Substitutions in a nanobody directed at a Thermaceae sensory rhodopsin transducer

A methionine on a helical turn of the target, the sensory rhodopsin transducer from Thermaceae, lay against side chains from all three complementarity-determining regions (CDRs) of the starting nanobody. Nearby charged residues, strands and loops completed the site.

Target sequence: MAETSTKSGAQTWFVPDGYLPARGPEGTYVGHDCVCLLNTTSQEARIWLDIYFEDQDPVEGLEVRLLPKRCLHLRMDKPEMLGGFEMPREVPYALRVRSSVPIVVQYSRLDVTQANMAFLSVMGFPQDEG

Starting nanobody: QVQLQESGGGLVQPGGSLRLSCAASGSTITSYYMGWYRQDPGKGRELVALIFPQGSITYAGSVKGRFTISRDNAKNTVYLEMSSLKPEDTAVYYCNAELMSRFGPDTDFWGQGTQVTVSS

Predicted starting complex, target first:
């Protein structure tokens, strides 16, 4: 019997405007960005992050696993969440997210370098399969 | 406050196996990012393996396929099963518990470390 075919999300997503801000002044908040991933399927998602830069070759294939029916918030300032890869601060990048099953991708950034702080959140751009 | 105690280190021949344990007390580890790191003298600590609160796992490339991290929430303990050990795996291994927040301070706790030595 085939599984119900209601698709939630896509298997490839793009975030063209990635940027890990400076840490900011000493205090409670630390500047960071985050890739938020949602797996609503009954299967484990194998996820690969491909990171593109303006002036150097990409870093591709950083693997993360996301259990069925779970979400995951990847702090891009935490090398431990990226298999040891250290994302450079204050360097523009873009992100392609690939997955073995359909997922939903959101990007957010918290910049605390100024006292009035800035936060943004944006959905990733899904690749049309059709 | 979480307190972490590693055990299971020792001297082993190349190709051998060891199981490290990290017993936690003071708080349950279910909401923590639990990790194993290792450190050569005079260098910084390097990620070996991380297990997320929801159970996802990330390994450093140098240990993938040879090491396995796991957690036993009932025993409040995290393990590192190491196999096919090489001389370059020689290091002090540290357990880490990290609680992360989007809008508050990050906090983490470290154990005291356990020595793993791989030599003939």
């Amino acid at each position: 019997m085939a599984e119900t075919s209601t698709k939630s999300g896509a298997q490839t997503w793009f975030v063209p405007d990635g940027y890990l801000p400076a840490r900011g002044p000493e205090g409670t908040y630390v500047g960071h960005d985050c890739v938020c991933l949602l797996n609503t399927t009954s299967q484990e998602a194998r996820i690969w992050l491909d990171i593109y830069f303006e002036d150097q070759d990409p870093v591709e294939g950083l693997e993360v696993r996301l259990l069925p029916k779970r979400c995951l918030h990847l702090r891009m300032d935490k090398p431990e969440m990226l298999g040891g890869f250290e994302m450079p601060r204050e360097v523009p990048y873009a992100l392609r997210v690939r997955s073995s099953v359909p997922i939903v991708v959101q990007y957010s950034r918290l910049d605390v370098t100024q006292a009035n702080m800035a936060f943004l959140s944006v959905m990733g751009f899904p690749q049309d399969e059709g | 406050q979480v307190q972490l105690q590693e055990s299971g280190g020792g001297l082993v021949q190349p190709g051998g196996s060891l199981r490290l344990s990290c017993a936690a007390s003071g708080s349950t580890i279910t909401s923590y990012y639990m990790g194993w790191y290792r450190q050569d003298p005079g260098k910084g600590r390097e990620l070996v393996a991380l297990i997320f609160p929801q159970g996802s796992i990330t390994y450093a490339g140098s240990v993938k396929g040879r090491f396995t991290i796991s957690r036993d929430n009932a025993k409040n303990t995290v393990y590192l099963e190491m196999s096919s050990l090489k001389p370059e795996d020689t290091a002090v291994y540290y357990c880490n518990a990290e609680l992360m927040s989007r809008f508050g301070p990050d906090t983490d706790f470290w154990g005291q470390g356990t020595q793993v030595t791989v030599s003939s």

All structures and outcomes below were predicted, and none was checked by experiment. Numbering ran sequentially along each chain rather than by an antibody scheme. Each step altered the best nanobody so far, termed the parent sequence, and was compared with it.

In step 1, p.Phe52Val reduced predicted target engagement relative to the parent sequence. Phe52 in CDR2 had rested against target Leu72, Leu74 and Met81, whereas the variant could not be placed reliably. Valine was probably too short to span this hydrophobic patch.

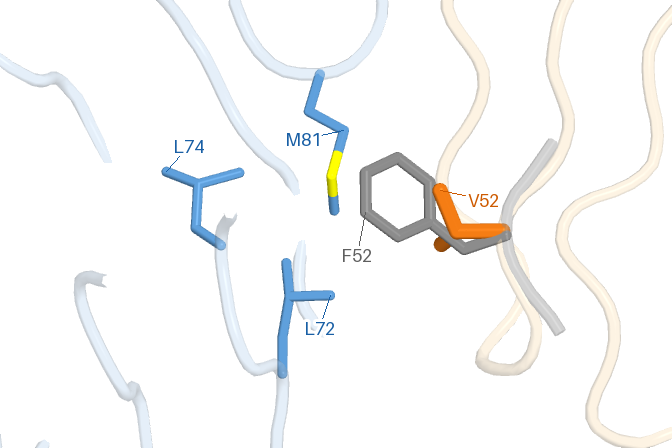
The p.Phe52Val substitution beside target Leu72, Leu74 and Met81, with the old side chain gray, the new one orange and target residues blue. The close-ups each come from a single predicted structure, whose polar contacts are dashed; the text goes by what most predictions agree on, which may be fewer bonds.

For p.Gln54Phe/p.Gly55Met, step 2, weaker binding was computed. In CDR2, Gln54 had lain against target Arg70, and Gly55 had grazed target Leu67. No dependable model of the new complex emerged. Added bulk or lost glycine flexibility may have disturbed the loop, but the substitutions could not be judged separately.

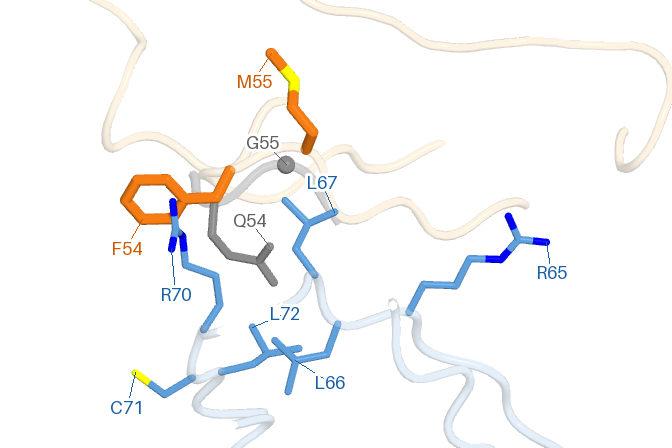
The p.Gln54Phe/p.Gly55Met substitutions near target Arg65 to Leu67 and Arg70 to Leu72.

In the p.Met100Phe variant of step 3, the modelled interaction was strengthened. Met100 in CDR3 had touched target Lys78, Glu80 and Met81, while phenylalanine met Arg75 and Met81, plausibly because aromatic rings pair well with both guanidinium and thioether groups. Nanobody Gln54 gained contact with target Leu66 and a hydrogen bond to the Leu67 backbone, and nanobody Arg102 traded target Cys34 for Phe119. The substitution was carried forward.

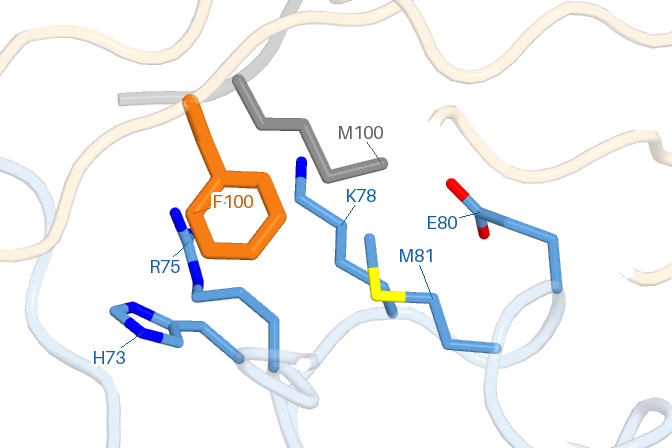
The p.Met100Phe substitution among target His73, Arg75, Lys78, Glu80 and Met81.

Under p.Leu50Phe/p.Gly55Asn, step 4, predicted affinity went down. Leu50 in CDR2 by then touched only target Glu80, and phenylalanine also reached Met81, while Asn55 found no lasting partner. Nanobody Thr58 gained contact with target Gly83, but nanobody Ser56 and Arg102 lost their packing against target Arg65 and Phe119, respectively. Replacing the glycine may have outweighed the added packing.

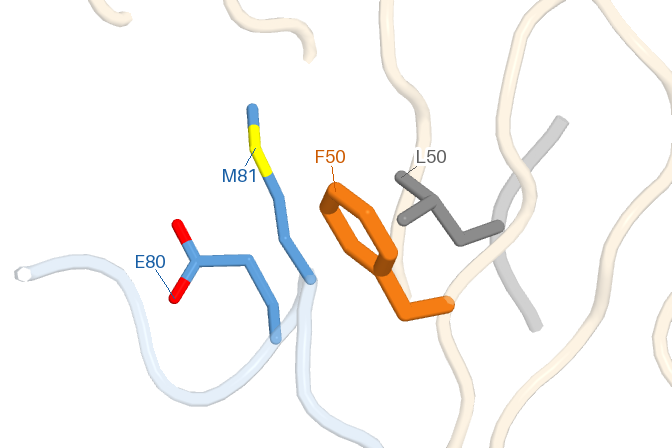
The p.Leu50Phe substitution beside target Glu80 and Met81.

In step 5, the interaction between the target and the p.Ile57Met/p.Asp106Ser variant was predicted to benefit. Ile57 in CDR2 had lacked a stable contact, whereas Met57 formed a main-chain hydrogen bond with the backbone of target Arg65. Asp106 in CDR3 had made salt bridges to target Arg75 and Lys78 but sat near the like-charged Asp77. Serine hydrogen-bonded to Lys78, presumably without that repulsion. Nanobody Leu47, Leu50 and Phe52 picked up target Gly83, Met81 and Leu74, respectively, although nanobody Gln54 let go of target residues 65 to 67. Both substitutions were kept, their separate contributions unresolved.

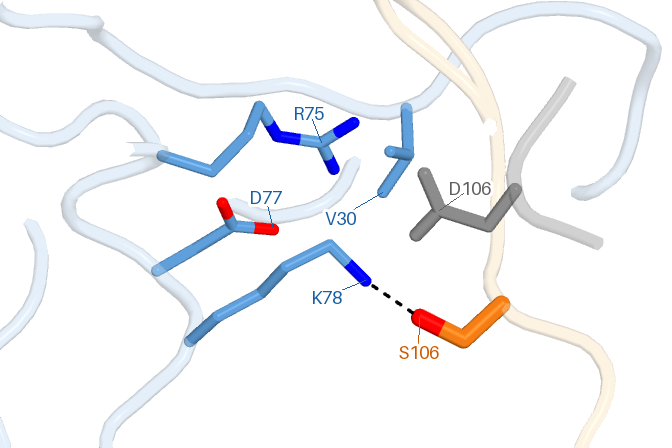
The p.Asp106Ser substitution with target Val30, Arg75, Asp77 and Lys78.

The effect of p.Leu50Lys/p.Met57Leu in step 6 was a large reduction in predicted engagement. Lys50 still touched target Glu80 but not Met81, and Leu57 lacked the backbone bond to target Arg65. Neighbouring CDR2 residues lost contacts with target Leu67, Cys71 and Leu74. A charge beside the hydrophobic patch may have been costly despite the nearby glutamate, though either substitution could have contributed.

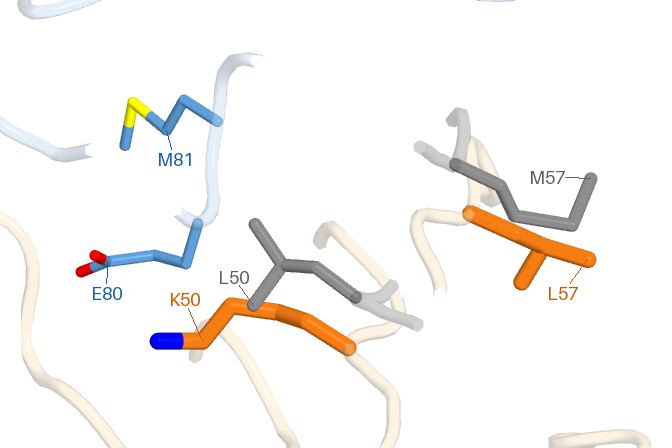
The p.Leu50Lys/p.Met57Leu substitutions, drawn with target Glu80 and Met81.

For p.Phe52Asp, step 7, the computed binding was weaker. Of the ring's partners, target Leu72, Leu74 and Met81, aspartate merely brushed the first, and other CDR2 contacts with target Val64, Cys71 and Leu72 lapsed. Like valine, this small charged side chain apparently failed to cover the nonpolar surface.

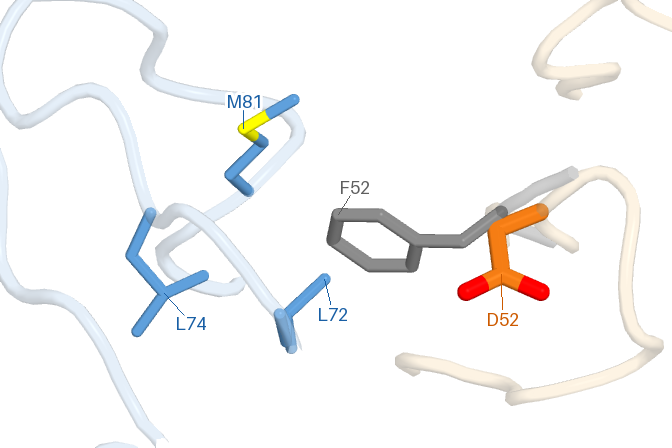
The p.Phe52Asp substitution facing target Leu72, Leu74 and Met81.

In the p.Gly104Glu/p.Pro105Thr variant of step 8, the modelled interaction was weakened. Glu104 in CDR3 retained glycine's backbone hydrogen bond to target Arg75 and added contact with target Thr28 and Tyr29. Thr105, like proline, only skimmed that target loop. These contacts did not explain the decline.

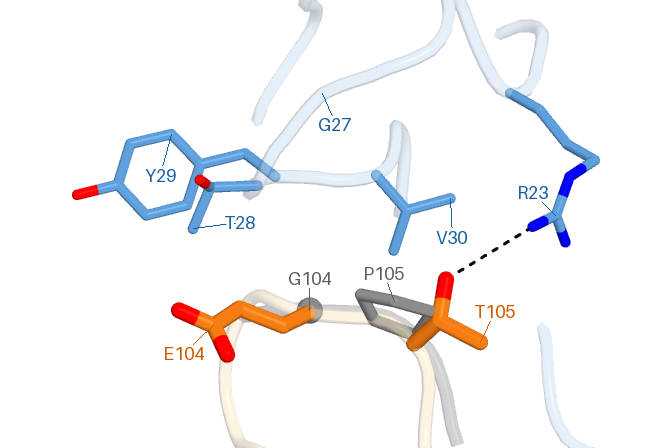
The p.Gly104Glu/p.Pro105Thr substitutions near target Arg23 and Gly27 to Val30.

Under p.Phe52Tyr, step 9, expected affinity held about steady. Tyrosine still covered target Leu72 and Met81, though not Leu74, and nanobody Thr58 lost its contacts with target Val64 and Glu80. Set beside valine and aspartate, this suggested that a large aromatic ring mattered here. The parent sequence retained phenylalanine.

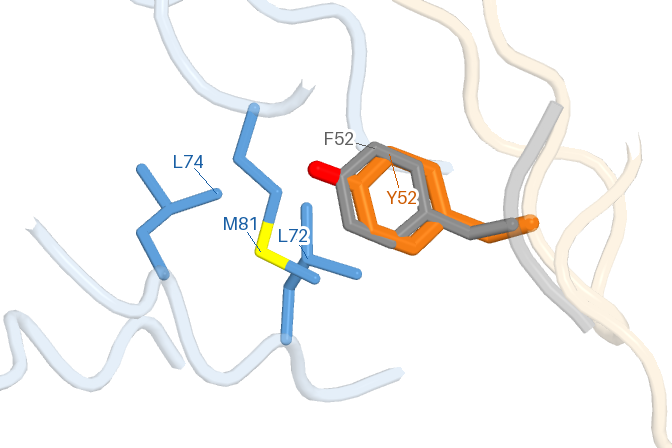
The p.Phe52Tyr substitution beside target Leu72, Leu74 and Met81.

In step 10, the interaction with the p.Phe103Leu/p.Pro105Leu variant was predicted to suffer severely. Phe103 in CDR3 had nestled among target Tyr29, His32, Leu110 and Phe119, its backbone bonded to that of target Val30. Leu103 kept only Tyr29, while Leu105 settled against target Thr28. Nanobody Gln54 regained target residues 65 to 67, but the packing gained in step 5 disappeared. Loss of the ring was the likelier cause, although it was not tested alone.

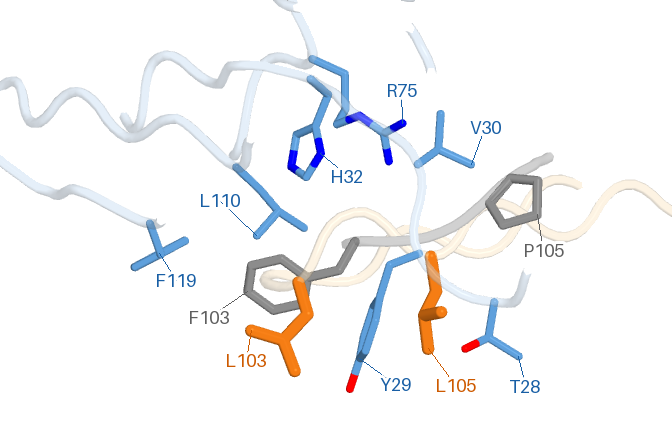
The p.Phe103Leu/p.Pro105Leu substitutions among target Thr28 to Val30, His32, Arg75, Leu110 and Phe119.

In step 11, p.Gly104Arg reduced predicted engagement. Arginine reached target Thr28 and Tyr29, but the backbone bond to target Arg75 was lost, as was the hydrogen bond from nanobody Arg102 to target His32. Variants with either charge at position 104 had now fallen short, suggesting that the loop relied on glycine's small size or flexibility.

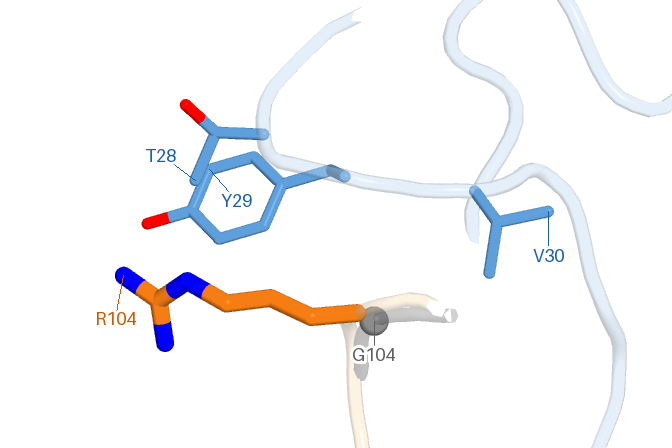
The p.Gly104Arg substitution next to target Thr28, Tyr29 and Val30.

For p.Ser101Thr, step 12, tighter binding was computed. Ser101 in CDR3 had made a backbone hydrogen bond to target Arg75, whereas threonine only grazed target Thr28 and Arg75, so the contacts left the gain unexplained. The branched side chain may have steadied the loop. Thr101 entered the parent sequence.

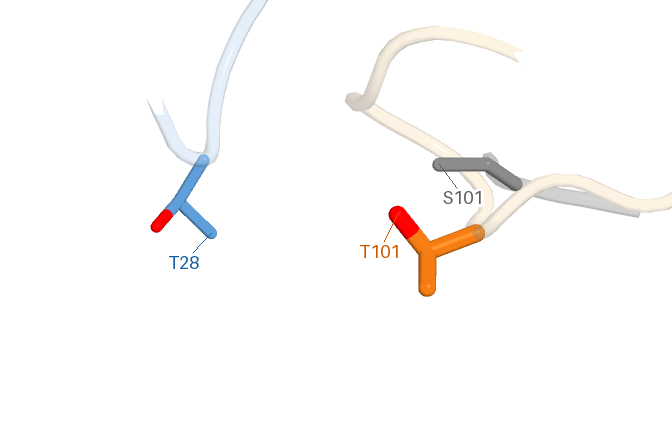
The p.Ser101Thr substitution near target Thr28.

In the p.Leu50Phe/p.Thr58Val variant of step 13, the modelled interaction was strengthened. Phe50 touched target Glu80 and Met81, as leucine had. Val58 preserved threonine's packing against target Val64 and Met81 but gave up its hydrogen bond to the Glu80 backbone. Fuller nonpolar cover around Met81 may have compensated. Both substitutions were kept, and although neither was isolated, the result cast suspicion on Asn55 in step 4.

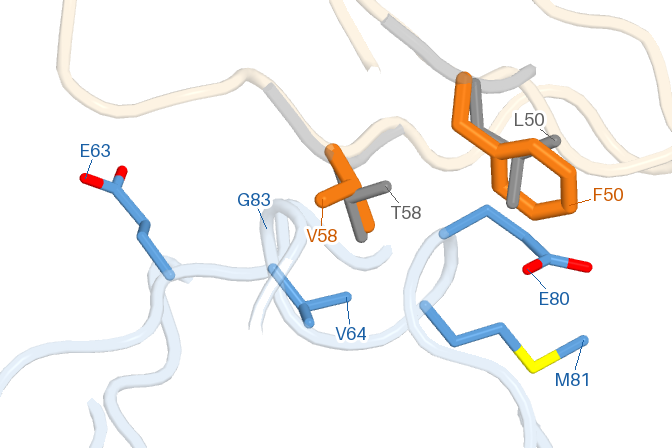
The p.Leu50Phe/p.Thr58Val substitutions with target Glu63, Val64, Glu80, Met81 and Gly83.

Under p.Tyr33Trp/p.Arg102Pro, step 14, predicted affinity fell sharply. Tyr33 in CDR1 had rested on target Met81. Arg102 in CDR3 had hydrogen-bonded to target His32 and Ser108, lain against Cys34 and His73, and bonded through its backbone to Arg75. The variant's position on the target was uncertain. Proline lacks both arginine's reach and a backbone amide hydrogen, which may account for this, but crowding by tryptophan remained possible.

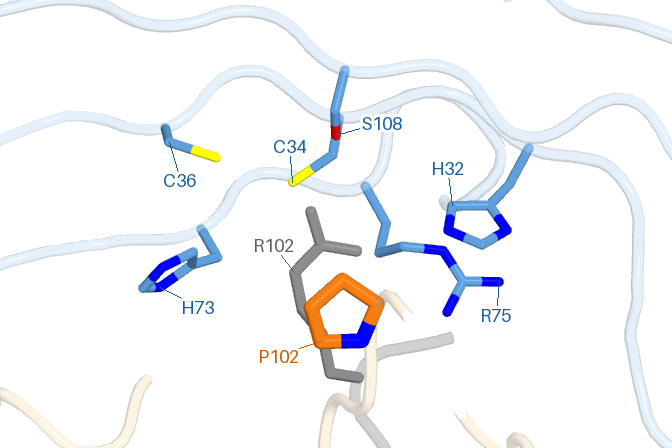
The p.Arg102Pro substitution among target His32, Cys34, Cys36, His73, Arg75 and Ser108.

In step 15, the interaction with the p.Arg102Glu/p.Gly104Asn variant was predicted to suffer greatly. Of arginine's contacts, Glu102 kept only the backbone bond to target Arg75. Asn104 lost glycine's bond to that residue and merely skimmed target Gly27 to Val30. Nanobody Phe103 and Ser106 also parted from target Phe119 and Lys78, respectively. The shorter, acidic glutamate probably could not reproduce arginine's network, and replacing glycine may have compounded the loss.

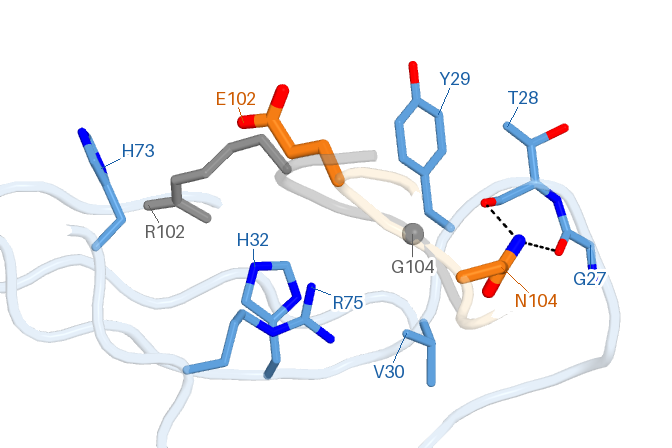
The p.Arg102Glu/p.Gly104Asn substitutions near target Gly27 to Val30, His32, His73 and Arg75.

The best design overall came from step 13 and carried p.Leu50Phe/p.Ile57Met/p.Thr58Val/p.Met100Phe/p.Ser101Thr/p.Asp106Ser. Its interface was modelled with confidence, and its predicted binding was far better than that of the starting nanobody.

Final nanobody: QVQLQESGGGLVQPGGSLRLSCAASGSTITSYYMGWYRQDPGKGRELVAFIFPQGSMVYAGSVKGRFTISRDNAKNTVYLEMSSLKPEDTAVYYCNAELFTRFGPSTDFWGQGTQVTVSS

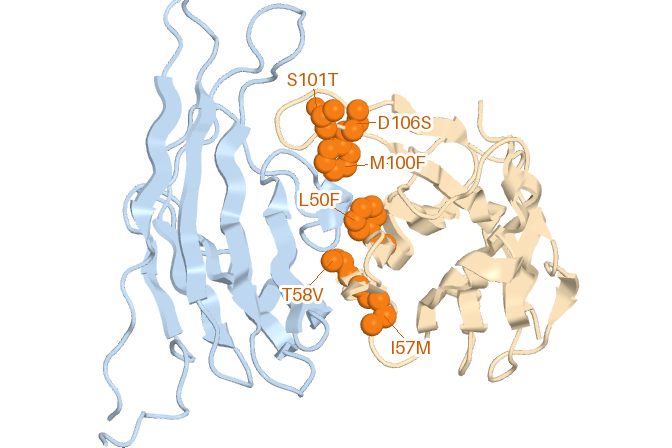
The final complex, with the target pale blue, the nanobody pale orange and side chains that differ from the start as orange spheres.

Taken together, the predictions favored nonpolar cover for target Met81 and the adjacent Val64, Leu72 and Leu74, supplied by nanobody Tyr33, Phe50, Phe52, Val58 and Phe100. Single substitutions supported aromatic rings at positions 52 and 100 and threonine at 101. In CDR3, the models also favored the long, hydrogen-bonding Arg102 toward target His32 and Ser108, the aromatic Phe103 toward target Tyr29, Leu110 and Phe119, and glycine at 104. Hydrogen bonds from nanobody Gln54, Ser56 and Met57 to the target backbone, and from the neutral Ser106 to target Lys78, accompanied these features, as did unvaried salt bridges from nanobody Lys64 and Glu98 to target Glu63 and Lys78. The predictions disfavored small or acidic residues at nanobody position 52 and replacement of Gly104. On the evidence of paired substitutions only, they also argued against lysine at position 50 and against replacing Gly55, Arg102 or Phe103.